Researcher: The target is an ATP-binding protein from Microbacteriaceae, possibly one domain of a longer chain. The binder is a nanobody, numbered straight along the chain shown rather than by an antibody scheme.

Target sequence: MSAARTEFDVPATVESLDVVQDRFAVWWDALGIDDVRLRFGLETALAEIAANIVEHTRRTDREAGRGYTVVLDATADELVAVLTDNGRPADVDLRAVTMADVDEESGRGLALAIAALDRLEHRHEDGHNIWTLACSR

Starting binder sequence: QVQLVQSGGGLVQAGGSLRLSCAASVRDVSLPYMGWYRQAPGKQRELVATINFSGWTNYADSGKGRFTISRDNAKNTVYLQMNRLKPEDTAVYYCHAIVVSGGFSHAWGQGTQVTVSS

Modelled complex:
């Protein structure tokens, strides 16, 4: 069985964003995929969504120490990241992202990452925010 | 596919304790969150407690300090220990999981009646 799924939890803190990137790199390298554009798209989108979770949690949650779970999953047809928390509904407009944000390099990266994905979705269901990032492999 | 099978529940006097169990029949999926919800007659289903893969917990105010959620990842089982039960805890309790295999889905248990008499 090609076991290409990894799961981990991180605190919703700026410091933990590096953990997400490190765990992505380990997972990606294990897949043996030689497609730098695909990696860039998924990796950058994951980082931006994780950063949005951190900011939303700081803004809306009085108790420190909340976190989120990341599942990275390579199926036969797709590469998928699912991020889940138990916070209040996130107020994020993923389709309004433009190349003209204050951090020019960051804004361009996210727009290019979104363009490389097949799906970038958010739901708040049964007390959880759930983000799904997917692209064809 | 994931099936959640609940056990425990029943009738107990106020001040008593009950432990609910819920086992997931899983192969080749992730269960990032499991939890318990309850629904009293004439009310909407409400969160009781959640627990993530690493054991981080969240509790609704109504059971905080009296209820403890725990998880055994080796058995894919979630538990709810309910102490100092009150008549207002009377409800059907449902096990819940977020299931990830590619995308995500929700799984729900069949429900377990808890009745607390005064």
């Amino acid at each position: 069985m090609s076991a290409a799924r990894t799961e981990f939890d991180v605190p919703a803190t700026v410091e933990s964003l590096d953990v997400v990137q490190d765990r992505f790199a380990v997972w990606w390298d294990a897949l043996g995929i030689d497609d730098v554009r695909l990696r860039f798209g998924l990796e950058t989108a994951l980082a931006e969504i994780a950063a949005n979770i951190v900011e939303h949690t700081r803004r809306t949650d009085r108790e420190a120490g909340r976190g989120y779970t990341v599942v990275l999953d390579a199926t036969a047809d797709e590469l998928v990241a699912v991020l889940t928390d138990n916070g209040r509904p996130a107020d994020v407009d993923l389709r309004a992202v433009t190349m003209a944000d204050v951090d020019e390099e960051s804004g361009r990266g996210l727009a290019l990452a979104i363009a490389a994905l097949d799906r970038l979705e958010h739901r708040h269901e049964d007390g959880h925010n759930i983000w799904t990032l997917a692209c064809s492999r | 596919q994931v099936q959640l099978v609940q056990s425990g529940g029943g009738l107990v006097q106020a001040g008593g304790s009950l432990r609910l169990s819920c086992a997931a029949s899983v192969r080749d999926v992730s269960l990032p969150y499991m939890g318990w919800y309850r629904q009293a007659p004439g009310k909407q289903r409400e969160l009781v407690a959640t627990i993530n893969f690493s054991g981080w917990t969240n509790y609704a105010d109504s059971g905080k300090g009296r209820f403890t959620i725990s998880r055994d990842n080796a058995k894919n089982t979630v538990y709810l220990q309910m102490n100092r039960l009150k008549p207002e805890d009377t409800a059907v309790y449902y096990c819940h999981a977020i299931v990830v295999s590619g995308g995500f889905s929700h799984a729900w248990g069949q429900g377990t009646q808890v009745t607390v008499s005064s």

How does the starting design sit?

Modeller: All three CDR loops lie across a face built mostly of target strands. Everything here, structures and outcomes alike, is computed, so experiments might show different binding effects.

In CDR1, the binder's Asp28 forms a salt bridge with target Arg5, and its backbone hydrogen bonds to the same residue. Ser30 hydrogen bonds to Glu7, Pro32 rests on Thr69 and Val71, and Tyr33 covers Thr84, Asp85, Asn86 and His128. In CDR2, Asn52 and Ser54 hydrogen bond to target Asp9, Phe53 sits against Glu7, Trp56 spans Asp9 to Pro11 and Gly67, and Asn58 reaches Arg66 and Asn86. In CDR3, Ile98, Val100 and Phe104 meet a greasier area around Val71, Val82 and Ile130, while His106 bonds to Glu125. The framework residues Tyr37 and Trp108 both contact Asp126.

Each edit is compared with the parent, meaning the best design so far.

Researcher: Start in CDR1. Does the Asp28→Asn variant represent an improvement in predicted binding to the target?

Modeller: No; predicted binding is neither better nor worse, and the parent stays as it is. Asp28 pairs its negative charge with target Arg5. Asn28 is neutral, so the salt bridge goes, but the hydrogen bond from the binder's backbone to Arg5 remains. That surviving bond may be why the loss of charge costs so little.

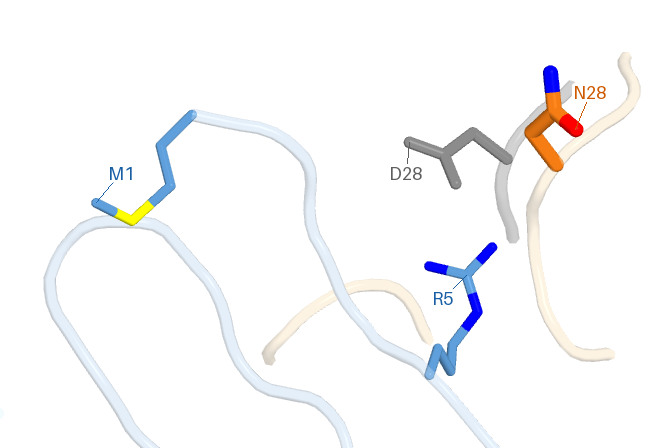
Close-up of Asp28→Asn, with the old side chain gray, the new one orange, and target residues Met1 and Arg5 in blue. Dashes in these pictures mark polar contacts in a single prediction; the description keeps to bonds found in a majority of the models.

Researcher: Next, CDR3. How should the Ser101→Asp variant be ranked against the parent in predicted binding?

Modeller: Below the parent, which is kept. Ser101 is small and neutral, and only grazes target Arg5 and Asp73. With Asp101 the model doesn't settle on a reliable arrangement, so there are no new contacts to read. A negative charge could attract Arg5 but would repel Asp73, and the repulsion may matter more here.

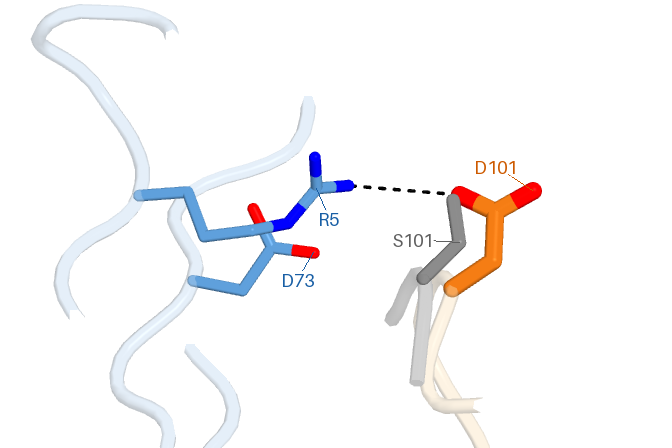
Close-up of Ser101→Asp in CDR3, with target residues Arg5 and Asp73.

Researcher: In CDR2, how would predicted binding shift if the binder took on Asn58→Leu?

Modeller: It would probably weaken, and by a large margin, so the parent keeps Asn58. That side chain hydrogen bonds to target Arg66 and lies against Asn86, both polar. Leu58 can't hydrogen bond through its side chain, and the predicted complex becomes too uncertain to interpret. A greasy group is likely a poor match for such polar neighbors.

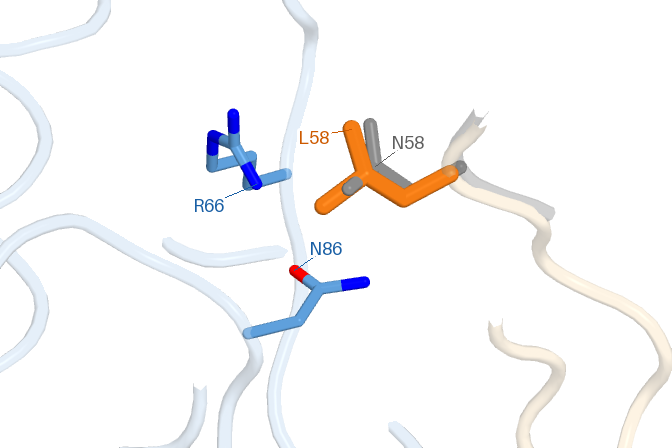
Close-up of Asn58→Leu in CDR2, with target residues Arg66 and Asn86.

Researcher: Does the Gly102→Asn variant represent an improvement in predicted binding?

Modeller: No, a regression, and a large one; Gly102 stays in the parent. This CDR3 glycine has no side chain, and its backbone hydrogen bonds to target Asp73. Once Asn102 is in place, no dependable binding arrangement is predicted. The likely problem is bulk where the loop has none.

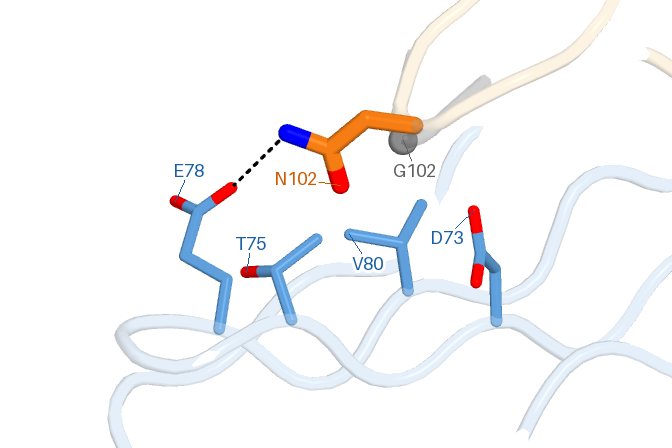
Close-up of Gly102→Asn in CDR3, with target residues Asp73, Thr75, Glu78 and Val80.

Researcher: Back to CDR1. How should the Pro32→Asn variant be ranked against the parent?

Modeller: Far below it, according to the predictions, so Pro32 is retained. The proline sits against target Thr69 and Val71, a mostly nonpolar contact. Asn32 is polar, and the model gives no trustworthy placement for it. Swapping a nonpolar surface for a polar one beside Val71 probably hurts.

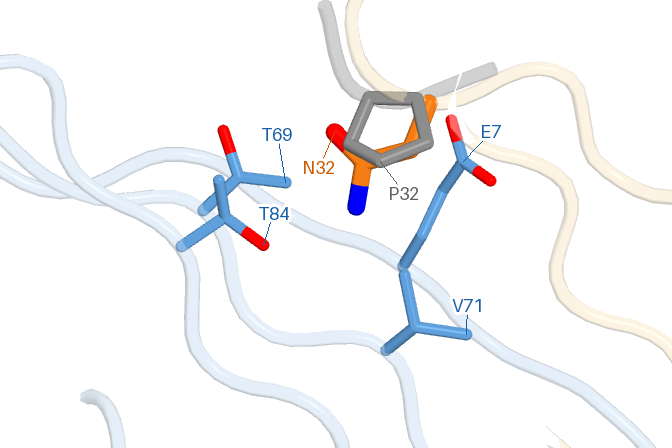
Close-up of Pro32→Asn in CDR1, with target residues Glu7, Thr69, Val71 and Thr84.

Researcher: How would predicted binding shift if the binder took on Phe104→Asp, in CDR3?

Modeller: It would likely weaken badly, and the parent is unchanged. Phe104 lays its aromatic ring against target Arg123 and Ile130. Asp104 removes the ring and brings a negative charge, and the modelled complex loses any clear arrangement. Ile130 offers nothing to a charge, and nearby Glu125 is itself negative, so the chemistry looks unfavorable.

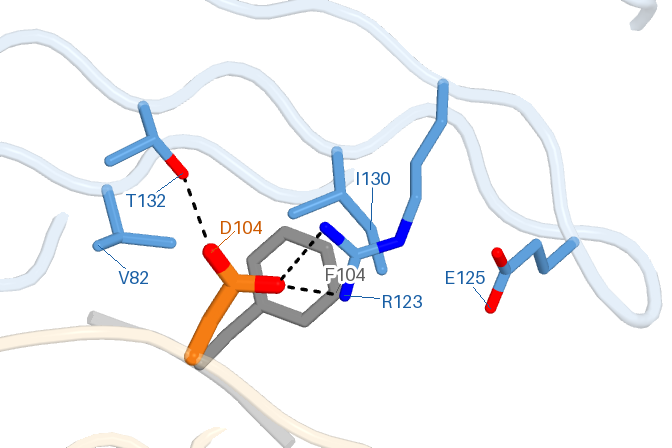
Close-up of Phe104→Asp in CDR3, with target residues Val82, Arg123, Glu125, Ile130 and Thr132.

Researcher: At the same position, does the Phe104→Leu variant represent an improvement in predicted binding?

Modeller: No, a regression, again a large one, and Phe104 remains. Leu104 is still nonpolar, yet the prediction gives no dependable contacts for it. So greasiness alone doesn't seem to be enough at this spot. The aromatic ring, which covers more surface over Arg123 and Ile130, is the likely difference.

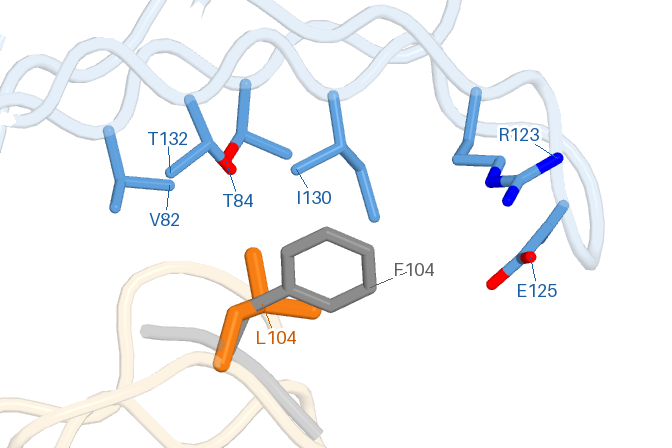
Close-up of Phe104→Leu, with the variant laid onto the earlier design's pose and target residues Val82, Thr84, Arg123, Glu125, Ile130 and Thr132 drawn.

Researcher: And how should the Phe104→Tyr variant be ranked against the parent?

Modeller: Above it, the predictions say, so Tyr104 is carried forward into a new parent. Tyrosine keeps the ring and adds a hydroxyl. The ring still rests on target Ile130, though the packing on Arg123 is no longer seen, and the side chain now hydrogen bonds to Glu125. That polar bond, made without giving up the aromatic surface, plausibly accounts for the gain.

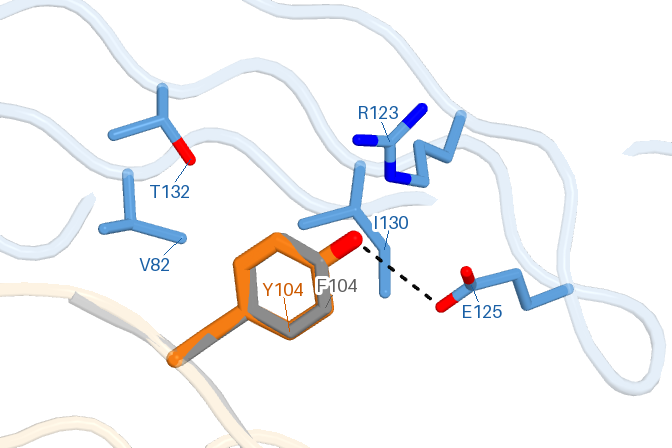
Close-up of Phe104→Tyr in CDR3, with target residues Val82, Arg123, Glu125, Ile130 and Thr132.

Researcher: With Tyr104 in place, how would predicted binding shift if the binder took on Phe53→Leu, in CDR2?

Modeller: It would probably strengthen, and the parent now carries both Leu53 and Tyr104. In the previous parent, Phe53 lies against target Glu7, Phe8, Asp9 and Thr69. Leu53 touches the same four residues, and its backbone gains a hydrogen bond to Asp9. The smaller side chain may let the loop settle closer to that strand, though this is only an inference.

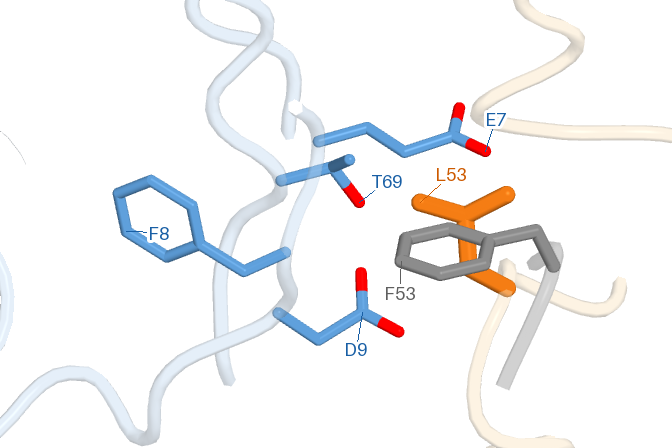
Close-up of Phe53→Leu in CDR2, with target residues Glu7, Phe8, Asp9 and Thr69.

Researcher: Does the Tyr104→Phe variant, which restores the starting residue there, represent an improvement in predicted binding?

Modeller: No, a regression, so Tyr104 stays. Phe104 regains its packing on target Arg123 and keeps Ile130, but the hydrogen bond to Glu125 disappears. The two side chains differ only by the hydroxyl, so that group appears to be worth having, with either Phe or Leu at position 53.

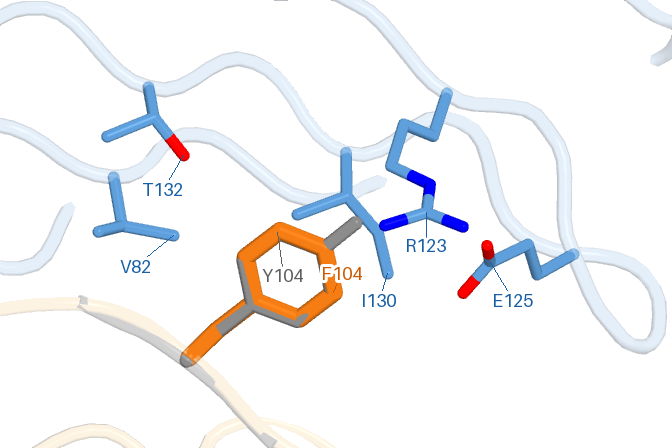
Close-up of Tyr104→Phe in CDR3, with target residues Val82, Arg123, Glu125, Ile130 and Thr132.

Researcher: How should the Gly103→Ser variant be ranked against the parent?

Modeller: Level with it in predicted binding, and the parent keeps Gly103. The glycine only brushes target Val80. Ser103 adds similarly light touches on Arg119 and Thr132, but no hydrogen bond. Such faint contacts probably contribute little either way.

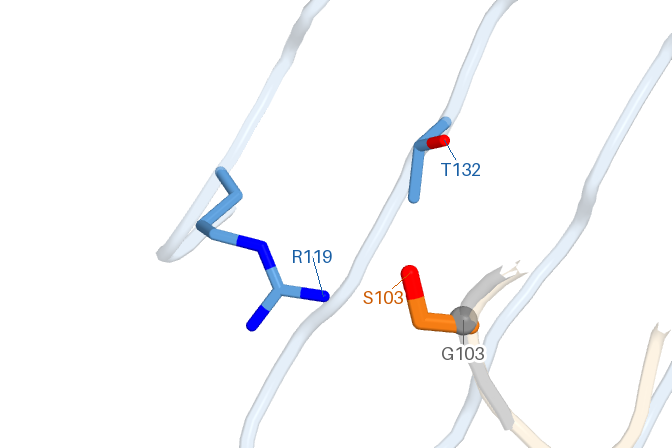
Close-up of Gly103→Ser in CDR3, with target residues Arg119 and Thr132.

Researcher: How would predicted binding shift if the binder took on Gly102→Arg?

Modeller: It would likely weaken, so Gly102 is kept. Arg102 lies against target Thr75, but the backbone hydrogen bond to Asp73 is lost. Even a positive charge near Asp73 doesn't rescue the change. As with Asn102, a side chain here seems to disturb a spot that suits bare glycine.

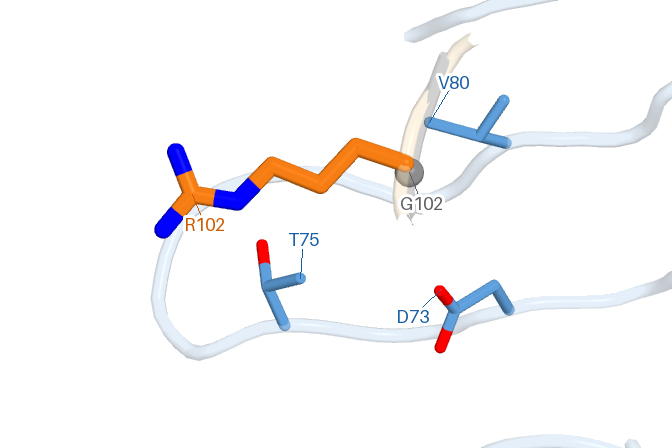
Close-up of Gly102→Arg in CDR3, with target residues Asp73, Thr75 and Val80.

Researcher: In CDR1, does the Tyr33→Arg variant represent an improvement in predicted binding?

Modeller: No, a regression, and a large one; the parent holds on to Tyr33. Its ring covers target Thr84, Asp85, Asn86 and His128. Arg33 could in principle attract Asp85, but no reliable arrangement is predicted. Losing the broad aromatic surface is the likeliest cost.

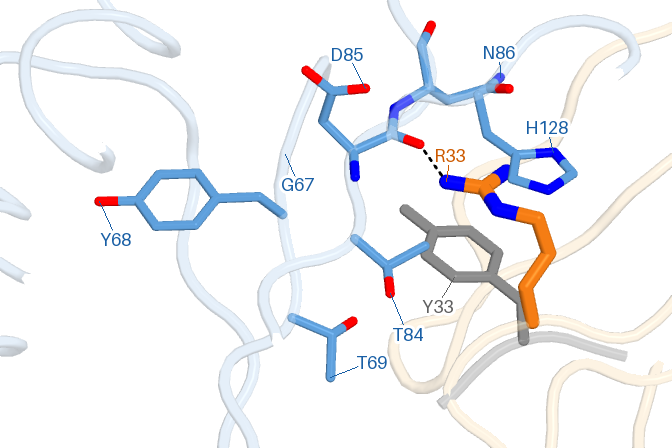
Close-up of Tyr33→Arg in CDR1, with target residues Gly67, Tyr68, Thr69, Thr84, Asp85, Asn86 and His128.

Researcher: How should the Val29→Leu variant be ranked against the parent?

Modeller: Below it, by prediction, and Val29 stays. Valine only skims target Arg5, while the slightly larger Leu29 skims Met1 as well. Nothing visible is lost, so the contacts don't explain the drop.

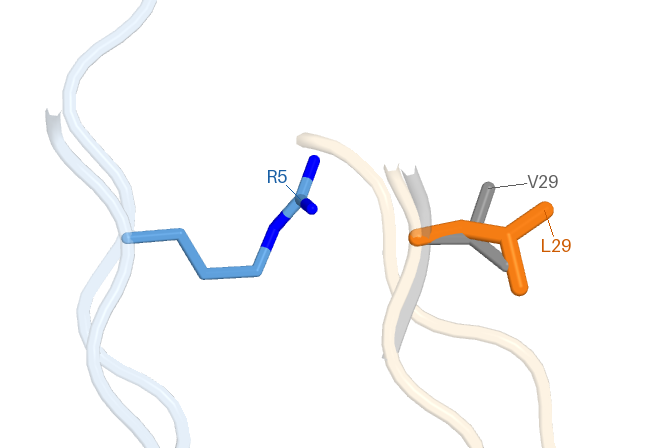
Close-up of Val29→Leu in CDR1, with target residue Arg5.

Researcher: How would predicted binding shift if the binder took on Val100→Leu, in CDR3?

Modeller: It would likely weaken by a large margin, so Val100 remains in the parent. Valine nestles against target Val71 and Val82. Leu100 is just as nonpolar but larger, and the model finds no dependable arrangement for it. Size, rather than polarity, is the probable trouble.

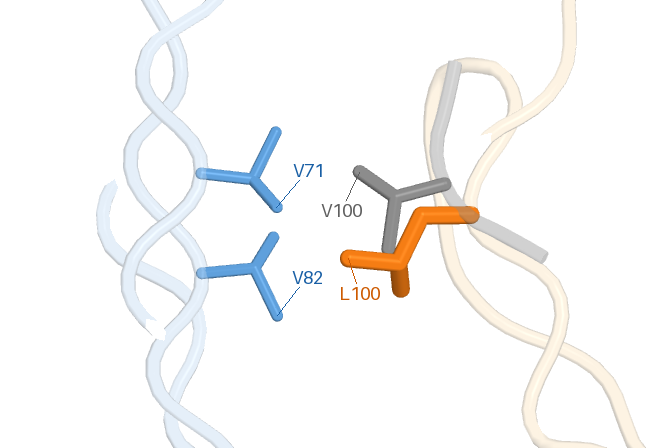
Close-up of Val100→Leu in CDR3, with target residues Val71 and Val82.

Researcher: Does the Asn58→Gln variant represent an improvement in predicted binding?

Modeller: No; binding is predicted to be neither better nor worse, and Asn58 is kept. In the current parent, Asn58 makes only light contact with target Arg66 and Asn86. The longer Gln58 lies against Asn86 and hydrogen bonds to it, yet the ranking doesn't move. Both side chains are polar amides, which may be why the site accepts either.

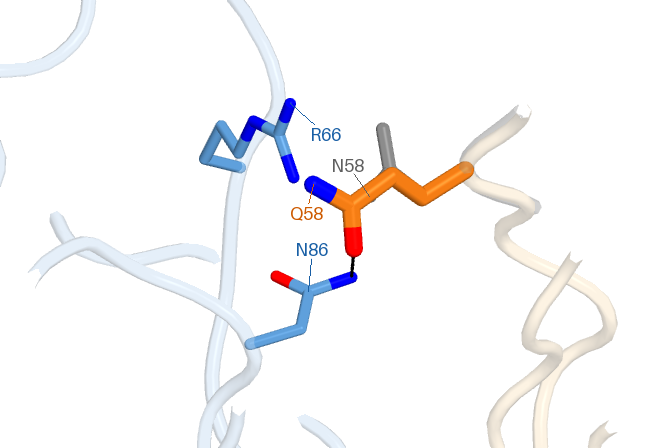
Close-up of Asn58→Gln in CDR2, with target residues Arg66 and Asn86.

Researcher: How should the His96→Ser variant be ranked against the parent?

Modeller: Below it in predicted binding, so His96 stays. The histidine, at the start of CDR3, lightly touches target Asp126 and His128, and the smaller Ser96 has no steady contact. Two contacts elsewhere also vanish: Tyr33 against Asn86, and the Tyr104 hydrogen bond to Glu125. His96 may therefore help mostly by supporting its neighbors.

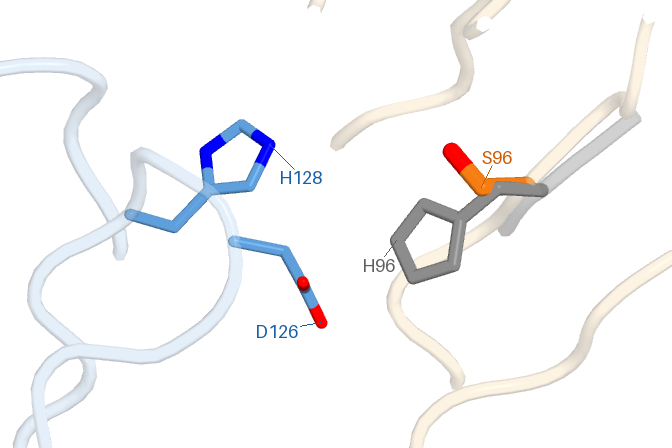
Close-up of His96→Ser in CDR3, with target residues Asp126 and His128.

Researcher: Which design is best overall, then?

Modeller: The parent carrying Phe104→Tyr and Phe53→Leu. It is predicted to bind far better than the starting design, with moderate confidence in the modelled interface.

Final binder sequence: QVQLVQSGGGLVQAGGSLRLSCAASVRDVSLPYMGWYRQAPGKQRELVATINLSGWTNYADSGKGRFTISRDNAKNTVYLQMNRLKPEDTAVYYCHAIVVSGGYSHAWGQGTQVTVSS

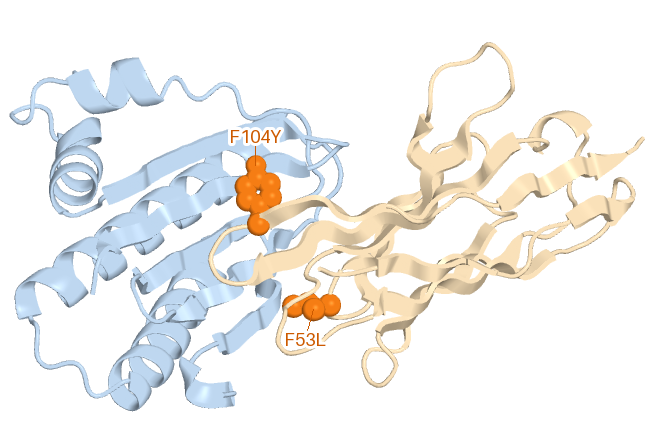
The whole final complex, with the target pale blue, the binder pale orange, and the side chains that differ from the start, Leu53 and Tyr104, as orange spheres.

Researcher: What does this target want from a binder?

Modeller: At position 104, the predictions favor an aromatic ring with a hydroxyl, able to rest on target Ile130 and hydrogen bond to Glu125. Phe is weaker, and Leu and Asp are much worse. At 53, they favor Leu over Phe beside Glu7, Phe8, Asp9 and Thr69, though that rests on a single comparison.

Around those two, they favor compact Val at 100, Pro at 32 and aromatic Tyr at 33. Gly102 should stay bare, since both larger side chains tried there do worse. Position 58 calls for a polar amide, Asn or Gln, and not Leu. His96 and Val29 are better left alone, the latter for reasons the contacts don't show. Position 101 is a poor place for a negative charge.

There is freedom at 28, where Asn matches Asp, and at 103, where Ser matches Gly. Ser54, Trp56, Ile98 and His106 also make contacts in the final model, but no edit tests them, so their importance remains open.